# Fitting a minibinder to a GCN5 family acetyltransferase

The site on this GCN5 family acetyltransferase from Streptomycetaceae posed a problem of mixed chemistry. Aromatic and aliphatic side chains lay among charged groups and exposed backbone, so a binder had to cover greasy surface without leaving polar groups stripped of water and unpaired. All structures and outcomes below were computed, and none was measured at the bench.

Target sequence: MLTTDRLRLRPLTTNDADWWVHLHADEEVGRYVGHYTHAQATTRLHDIQQQWTERGHGLCAVELRTTGETIGRCGLNWWEQFQETEIGWTFARPHWGHGYATEAARAVLDWGFGPLGLDRITAMIHHGNTGSTAVAARLGFTPLREDTVLDRPCTVYALDR

Starting minibinder, 63 residues: KIIFAPILDAQYKVSKPGHTEEDYAAAERDLEEMAVDQGMTEKEQAAVREGFRKAKAKGKAKS

Modelled complex:
């Protein structure tokens, strides 16, 4: 488990499926990452749990320490096809504008470069996702390559240890 | 953050050896259903289908 001044990050499990569906159902939240049926969410969360078991890292639920409310997700995802460990974050719309994404992501990066011993972490960000691009910039990410994923252009950013 | 991760995961899994034709048919249907569920444009849906075709070819070549 990771903690910050305001946040607690815990591994996601299939018990989070209803919350995961709800988080992504908001049209602005899901705009760049898609939305999920309950079956799709359960499958994704099962895969996330498997990465935790196999690699010792994965995506976390992000909770406010003061209230216990789950306000977003943040963590690492290994992409075998790219041979890259990606960081990702998605927060519920009421919690935007408080620096939570940057705070959570910084803790994940410190953990990834430190205890996990990773040398590079990437972030794949669709063109037009200016909020996520701004977070990546604040964290020190720089462009690695341009790519197209499912006919949508994106920039892959990298941060090295 | 990138587009709907389950589509990419499903395509990658298809690229592994050991699938039957029934497995491929089910995976193709699931991918098409996911793309429709996401409200993807026709061009984006074509990209999903092309990714499936490439993944299937790769899996069969390794079998």

The starting binder met the target through its N-terminal loop and first helix, with further contacts from its second and third helices. Each mutant was compared with the reference, meaning the best design up to that point, and its changes were carried forward only if it became the new reference.

## 1. Asp37→Tyr

Binder Asp37, in the second helix, hydrogen-bonded through its backbone to target His35. Tyrosine here made a poorer predicted binder. The mutant could not be placed reliably, and a backbone contact alone did not explain why the side chain mattered.

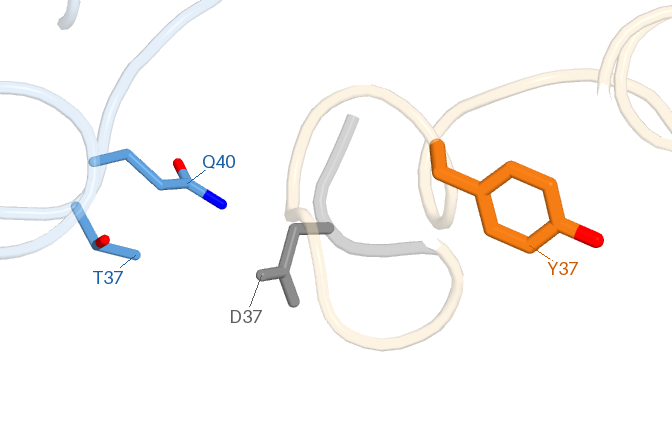
Asp37→Tyr laid onto the reference pose, with the old side chain gray, the new one orange, and target Thr37 and Gln40 blue. Dashes in these pictures mark polar contacts in a single prediction; the discussion ignores those that don't recur across predictions.

## 2. Ile2→Thr and Lys13→Leu

Binder Ile2 lay against target Trp79 and Met124, while Lys13, in the first helix, formed a salt bridge with target Asp47. The mutant was about as good a predicted binder as the reference, which stayed. In a shifted pose, Thr2 hydrogen-bonded to the backbone of target Arg31, and Leu13 rested on Asp47. New contacts may have offset those lost.

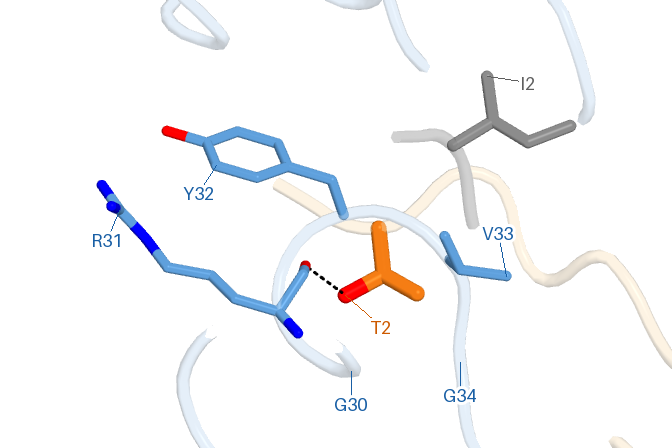
Ile2→Thr near target Arg31, Tyr32 and Val33, with the old binder laid onto the new pose.

## 3. Met40→Gly

Met40, in the loop between the binder's second and third helices, only grazed target Leu150. The glycine mutant was a poorer predicted binder. No dependable pose emerged; glycine may have loosened the link between the helices, though the contacts could not establish this.

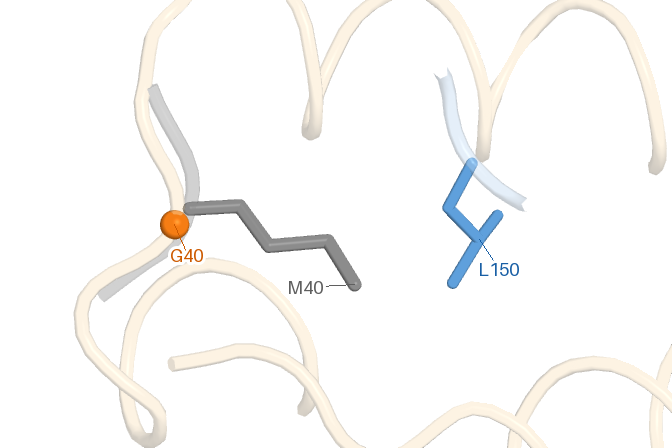
Met40→Gly beside target Leu150.

## 4. Ile3→Gly

In the binder's N-terminal loop, Ile3 touched target Val149, Leu150 and Arg152. Removing its side chain gave a comparable predicted binder, and the change was not kept. Gly3 merely brushed target Tyr32, Val33 and Leu150, suggesting that the isoleucine's packing had added little in this setting.

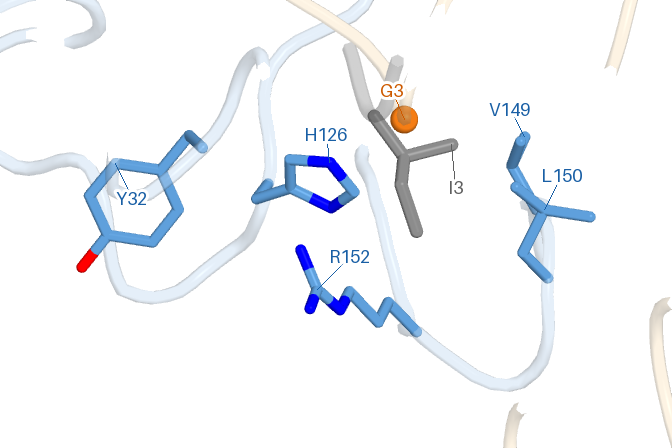
Ile3→Gly among target Tyr32, Val149, Leu150 and Arg152.

## 5. Ala5→Asp

Ala5, in the binder's first helix, sat against target Arg44 and Trp79. With aspartate, the design became a poorer predicted binder. Its placement was uncertain. Despite the nearby arginine, the short side chain may have buried its charge without reaching a partner.

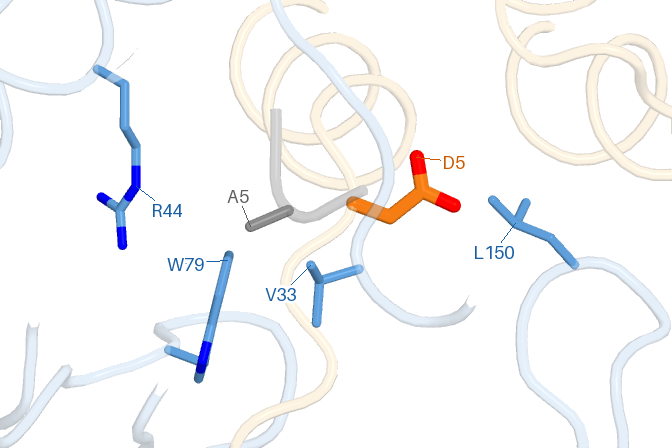
Ala5→Asp near target Val33, Arg44 and Trp79.

## 6. Lys1→Pro

Binder Lys1 touched target Val33, Trp89, Thr90 and Ser132, and hydrogen-bonded to the backbones of target Trp89 and Met124. Proline gave a far better predicted binder, which became the reference. Pro1 rested on target Gly88, while binder Met40 and Val48 gained packing against target Leu150. Shedding a flexible, charged side chain from a partly greasy site may have outweighed the lost contacts.

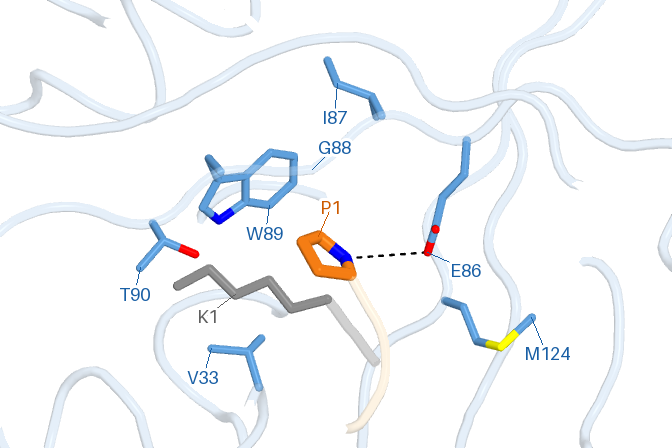
Lys1→Pro among target Val33, Gly88, Trp89 and Met124.

## 7. Gln38→Asn

From the binder's second helix, Gln38 hydrogen-bonded to the backbone of target His35. The shorter amide yielded a poorer predicted binder. Asn38 kept the bond, but binder Ala5 lost contact with target Arg44, perhaps because the shorter reach required a small adjustment elsewhere.

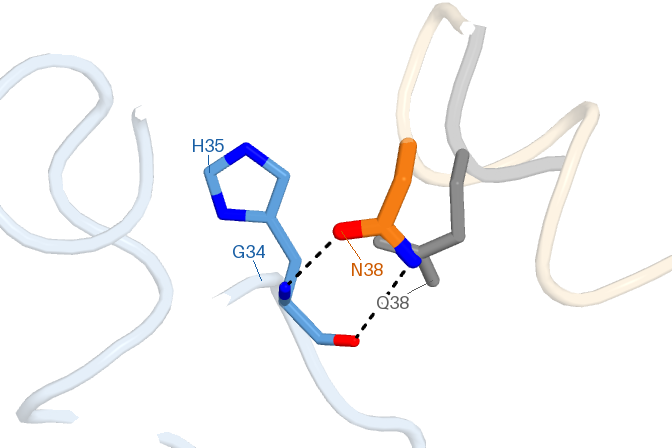
Gln38→Asn beside target Gly34 and His35.

## 8. Ile2→Pro

In the reference, binder Ile2 leaned on target Met124. This mutant was a better predicted binder and took over as the reference. Pro2 kept that contact, added target His126 and Cys154, and made a backbone hydrogen bond to target Arg152. Consecutive prolines probably stiffened the terminus in a shape that suited this pose.

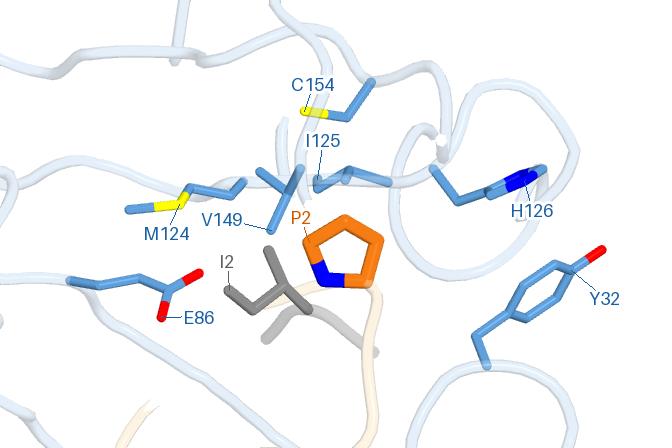
Ile2→Pro near target Met124, His126 and Cys154.

## 9. Pro2→Ser and Pro6→Met

Binder Pro2 touched target Met124, His126 and Cys154, and Pro6, in the first helix, lay on target Tyr36. Replacing both produced a poorer predicted binder. The pose moved, bringing Ser2 to target Val33 and Met6 to target Thr43 and Arg44. Lost rigidity or ring packing could have been responsible, at either position.

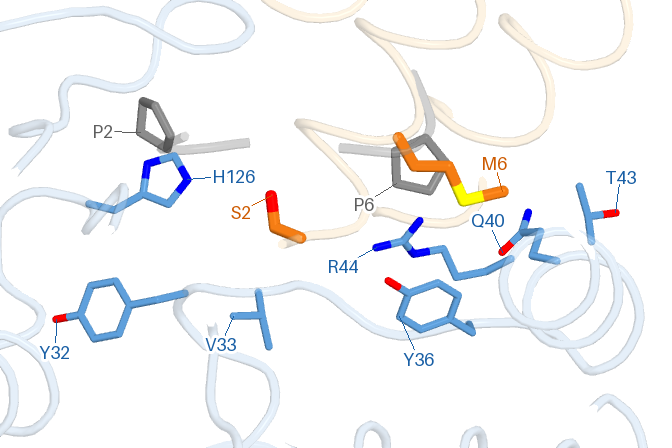
Pro2→Ser and Pro6→Met near target Val33, Tyr36, Thr43 and Arg44, with the old binder laid onto the new pose.

## 10. Tyr12→Gln

Tyr12, in the binder's first helix, covered target Glu80 and Gln81. The glutamine mutant was a far poorer predicted binder. Gln12 touched target Trp79 and hydrogen-bonded to the backbones of target Trp78 and Glu80, while binder Pro2 lost target His126 and Arg152. Here the new bonds apparently did not repay the loss of the ring and the rearranged terminus.

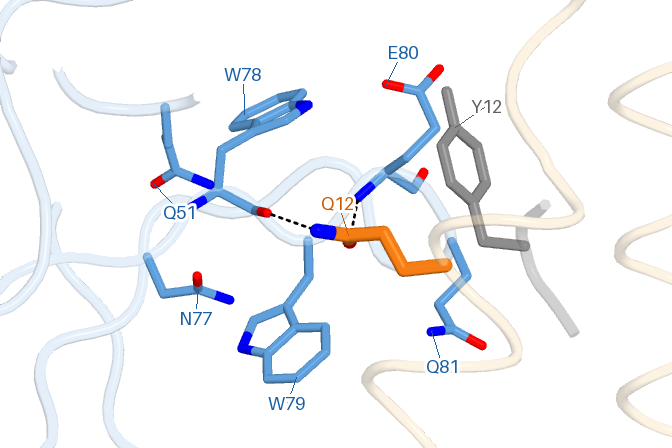
Tyr12→Gln beside target Trp78, Trp79, Glu80 and Gln81.

## 11. Pro6→Leu

The ring of binder Pro6 rested against target Tyr36. Leucine left the design a far poorer predicted binder. It contacted target Gln40 and Thr43 instead, and the binder's terminal prolines changed partners. Proline probably offered both a compact fit against the tyrosine and a well-defined start to the helix.

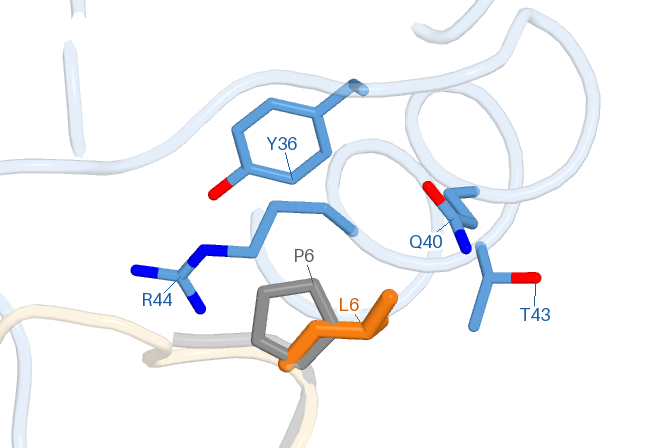
Pro6→Leu near target Tyr36, Gln40 and Thr43.

## 12. Pro6→Glu

This change put a carboxylate where binder Pro6 met target Tyr36. A far poorer predicted binder resulted. There was no trustworthy pose to inspect, but the outcome was consistent with a need for proline's shape and rigidity.

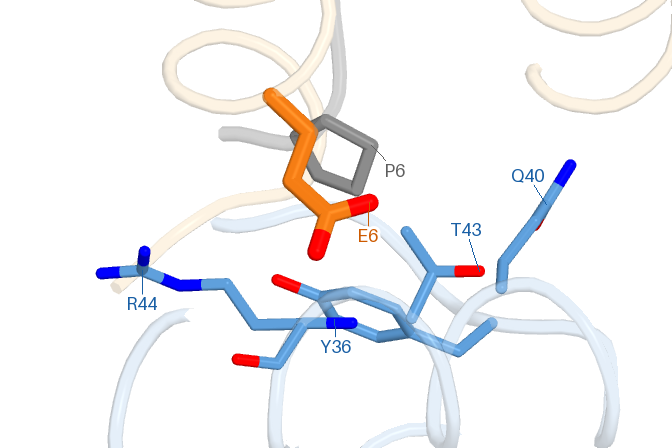
Pro6→Glu near target Tyr36, Thr43 and Arg44.

## 13. Met40→Ala and Glu44→Asp

Binder Met40 lay against target Leu150, and Glu44, in the third helix, both packed and paired its charge with target Arg152. Shortening both made a far poorer predicted binder. Ala40 had no lasting target contact, and Asp44 kept the salt bridge without the packing. Reduced reach was a plausible cause, though neither change was tested alone.

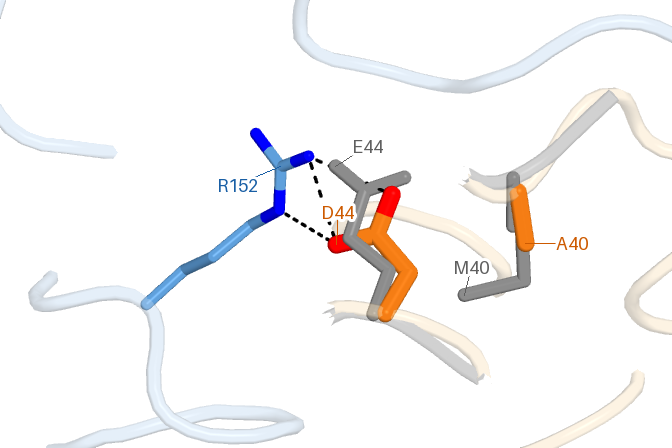
Met40→Ala and Glu44→Asp with target Arg152, the old binder laid onto the new pose.

## 14. Glu44→Arg

This change reversed the charge of binder Glu44, the salt-bridge partner of target Arg152. The mutant was a poorer predicted binder. The new arginine hydrogen-bonded to the backbone of target Leu150 but lay against Arg152. Repulsion likely outweighed that bond and a salt bridge gained between binder Lys43 and target Asp151.

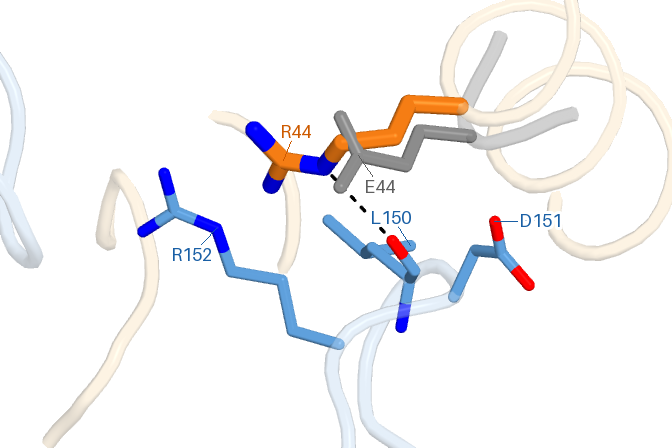
Glu44→Arg beside target Leu150, Asp151 and Arg152.

## 15. Ile3→Leu and Met34→Arg

Binder Ile3 touched target Val149, Leu150 and Arg152 and shared a backbone hydrogen bond with target Tyr32; Met34, in the second helix, skimmed target Gln40. Together the changes gave a far poorer predicted binder. Leu3 met target Tyr32, Val33, His126 and Arg152, Arg34 settled on Gln40, and the terminal prolines changed partners. That rearrangement may have been costly, but it could not be assigned to either change.

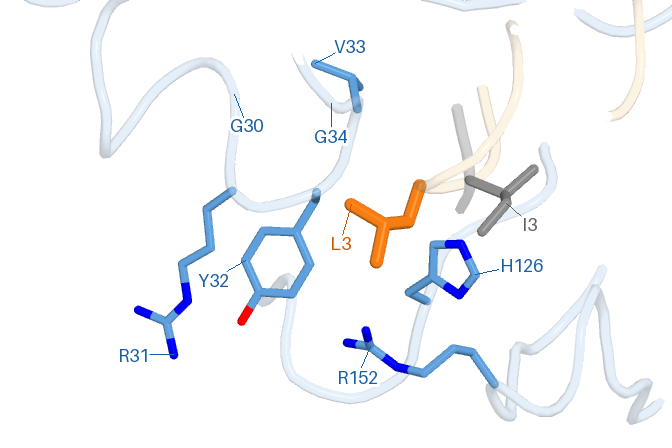
Ile3→Leu among target Tyr32, Val33, His126 and Arg152.

## 16. Ala5→Glu and Tyr12→Gln

Binder Ala5 touched target Trp79, and binder Tyr12 lay over target Glu80 and Gln81. The pair made a better predicted binder, and both changes entered the reference.

The pose shifted. Glu5 formed salt bridges with target Arg44 and Arg73, hydrogen-bonded to target Tyr36, and lay against target Val33 and Trp79, also pairing its backbone with that of Val33. Gln12 bonded to the backbone of Glu80. Because Tyr12→Gln alone had done much harm to the same reference, the gain pointed to Glu5, at least alongside Gln12. Glutamate's extra methylene may have let it reach partners that aspartate could not, although aspartate was tried in an earlier background.

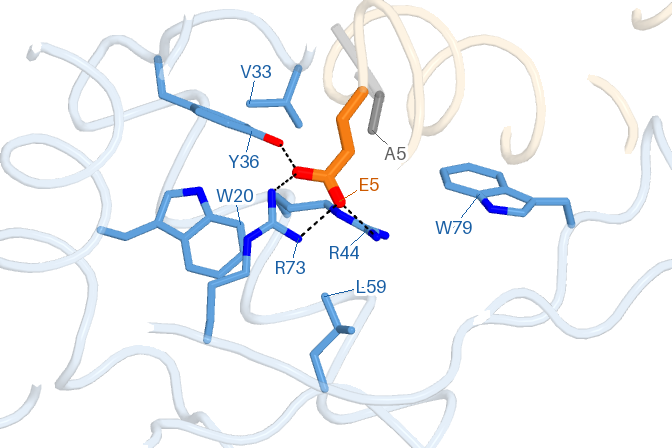
Ala5→Glu among target Val33, Tyr36, Arg44, Arg73 and Trp79.

## 17. Pro2→Ile and Gln11→Leu

Binder Pro2 now sat against target Trp79 and Glu86, while Gln11, in the first helix, made glancing contact with target Gln81 and Leu150. The mutant proved a better predicted binder and became the reference. Ile2 added target Met124, binder Pro1 gained target Ile125, and Leu11 remained peripheral. The shifted pose may have reversed the earlier preference for proline at position 2, but leucine's tendency to favor helices could also have contributed.

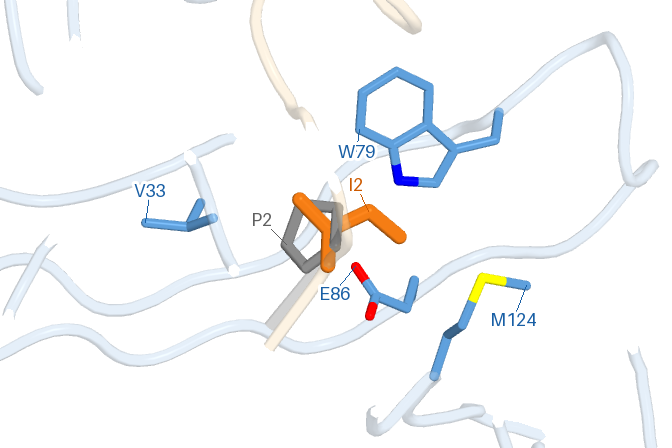
Pro2→Ile near target Trp79, Glu86 and Met124.

## 18. Gln38→Thr

Binder Gln38 still hydrogen-bonded to the backbone of target His35. With threonine, the design was a far poorer predicted binder. Thr38 made no consistent target contact, and binder Pro1, Ile3 and Leu8 lost some packing. As with asparagine, a shorter side chain seemed unable to stand in for glutamine.

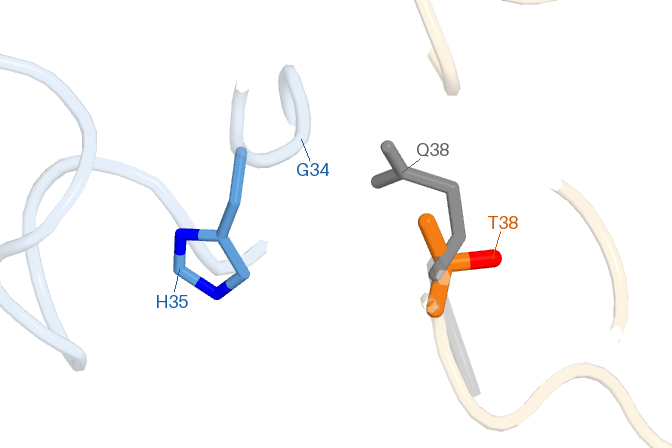
Gln38→Thr beside target Gly34 and His35.

## 19. Phe4→Met and Ala47→Glu

Binder Phe4 touched target Leu150 and Arg152 and paired its backbone with that of target Tyr32; Ala47, in the third helix, also touched Leu150. The mutant was neither a clearly better nor a clearly poorer predicted binder, so the reference stood. Met4 kept those contacts and added a backbone bond to target Val33, while Glu47 met target Leu150 and Asp151. The preserved packing probably explained the tolerance.

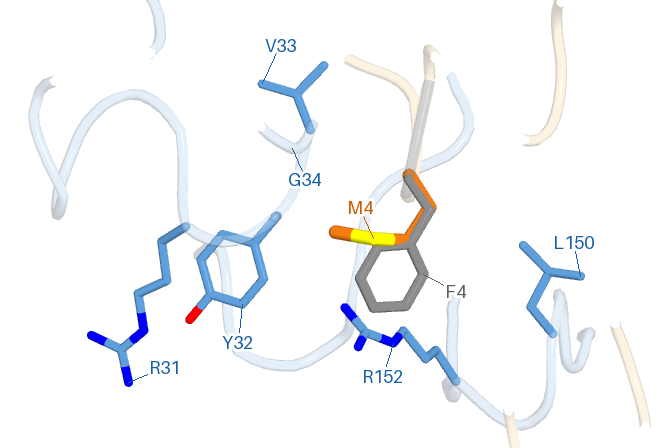
Phe4→Met among target Tyr32, Val33, Leu150 and Arg152.

## What the predictions favored

The best design was mutant 17, a far better predicted binder than the start, with a confidently modelled interface. It carried Lys1→Pro, Ala5→Glu, Gln11→Leu and Tyr12→Gln, position 2 having returned to isoleucine.

Final sequence: PIIFEPILDALQKVSKPGHTEEDYAAAERDLEEMAVDQGMTEKEQAAVREGFRKAKAKGKAKS

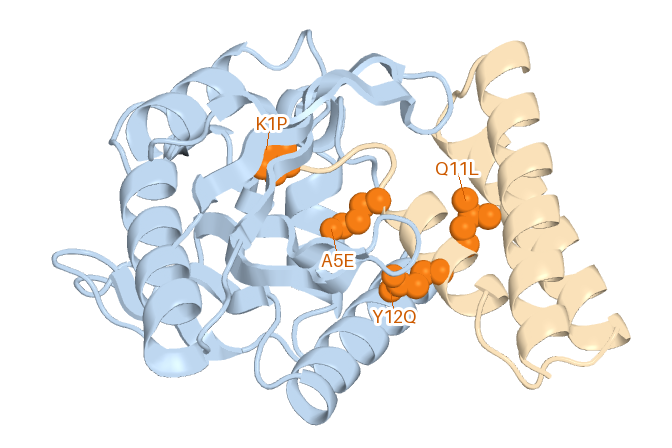
The final complex, with the target pale blue, the binder pale orange, and side chains that differ from the start as orange spheres.

At the binder's N-terminus, the predictions favored nonpolar residues: proline over lysine at position 1, and isoleucine or proline at position 2, apparently depending on the pose. In the first helix they favored glutamate at position 5, long enough to reach target Arg44 and Arg73, and proline at position 6 against target Tyr36. Binder Ile7 and Leu8 supplied hydrophobic contact around target Leu150 but were never varied. Glutamine at position 12 succeeded only in company with Glu5.

Farther along, the preferred binder residues were Asp37 and Gln38 at target His35, Met40 against target Leu150, and Glu44 opposite target Arg152. Positions 3 and 4 seemed more forgiving, although the evidence at position 3 was mixed.

The changes to avoid were replacing binder Pro6, shortening Gln38 or Met40, and placing aspartate at position 5, tyrosine at 37 or a positive charge at 44. Across the series, a suitable charge or polar group appeared to help predicted binding most when its side chain also had the length to meet its partner without disturbing the packing nearby.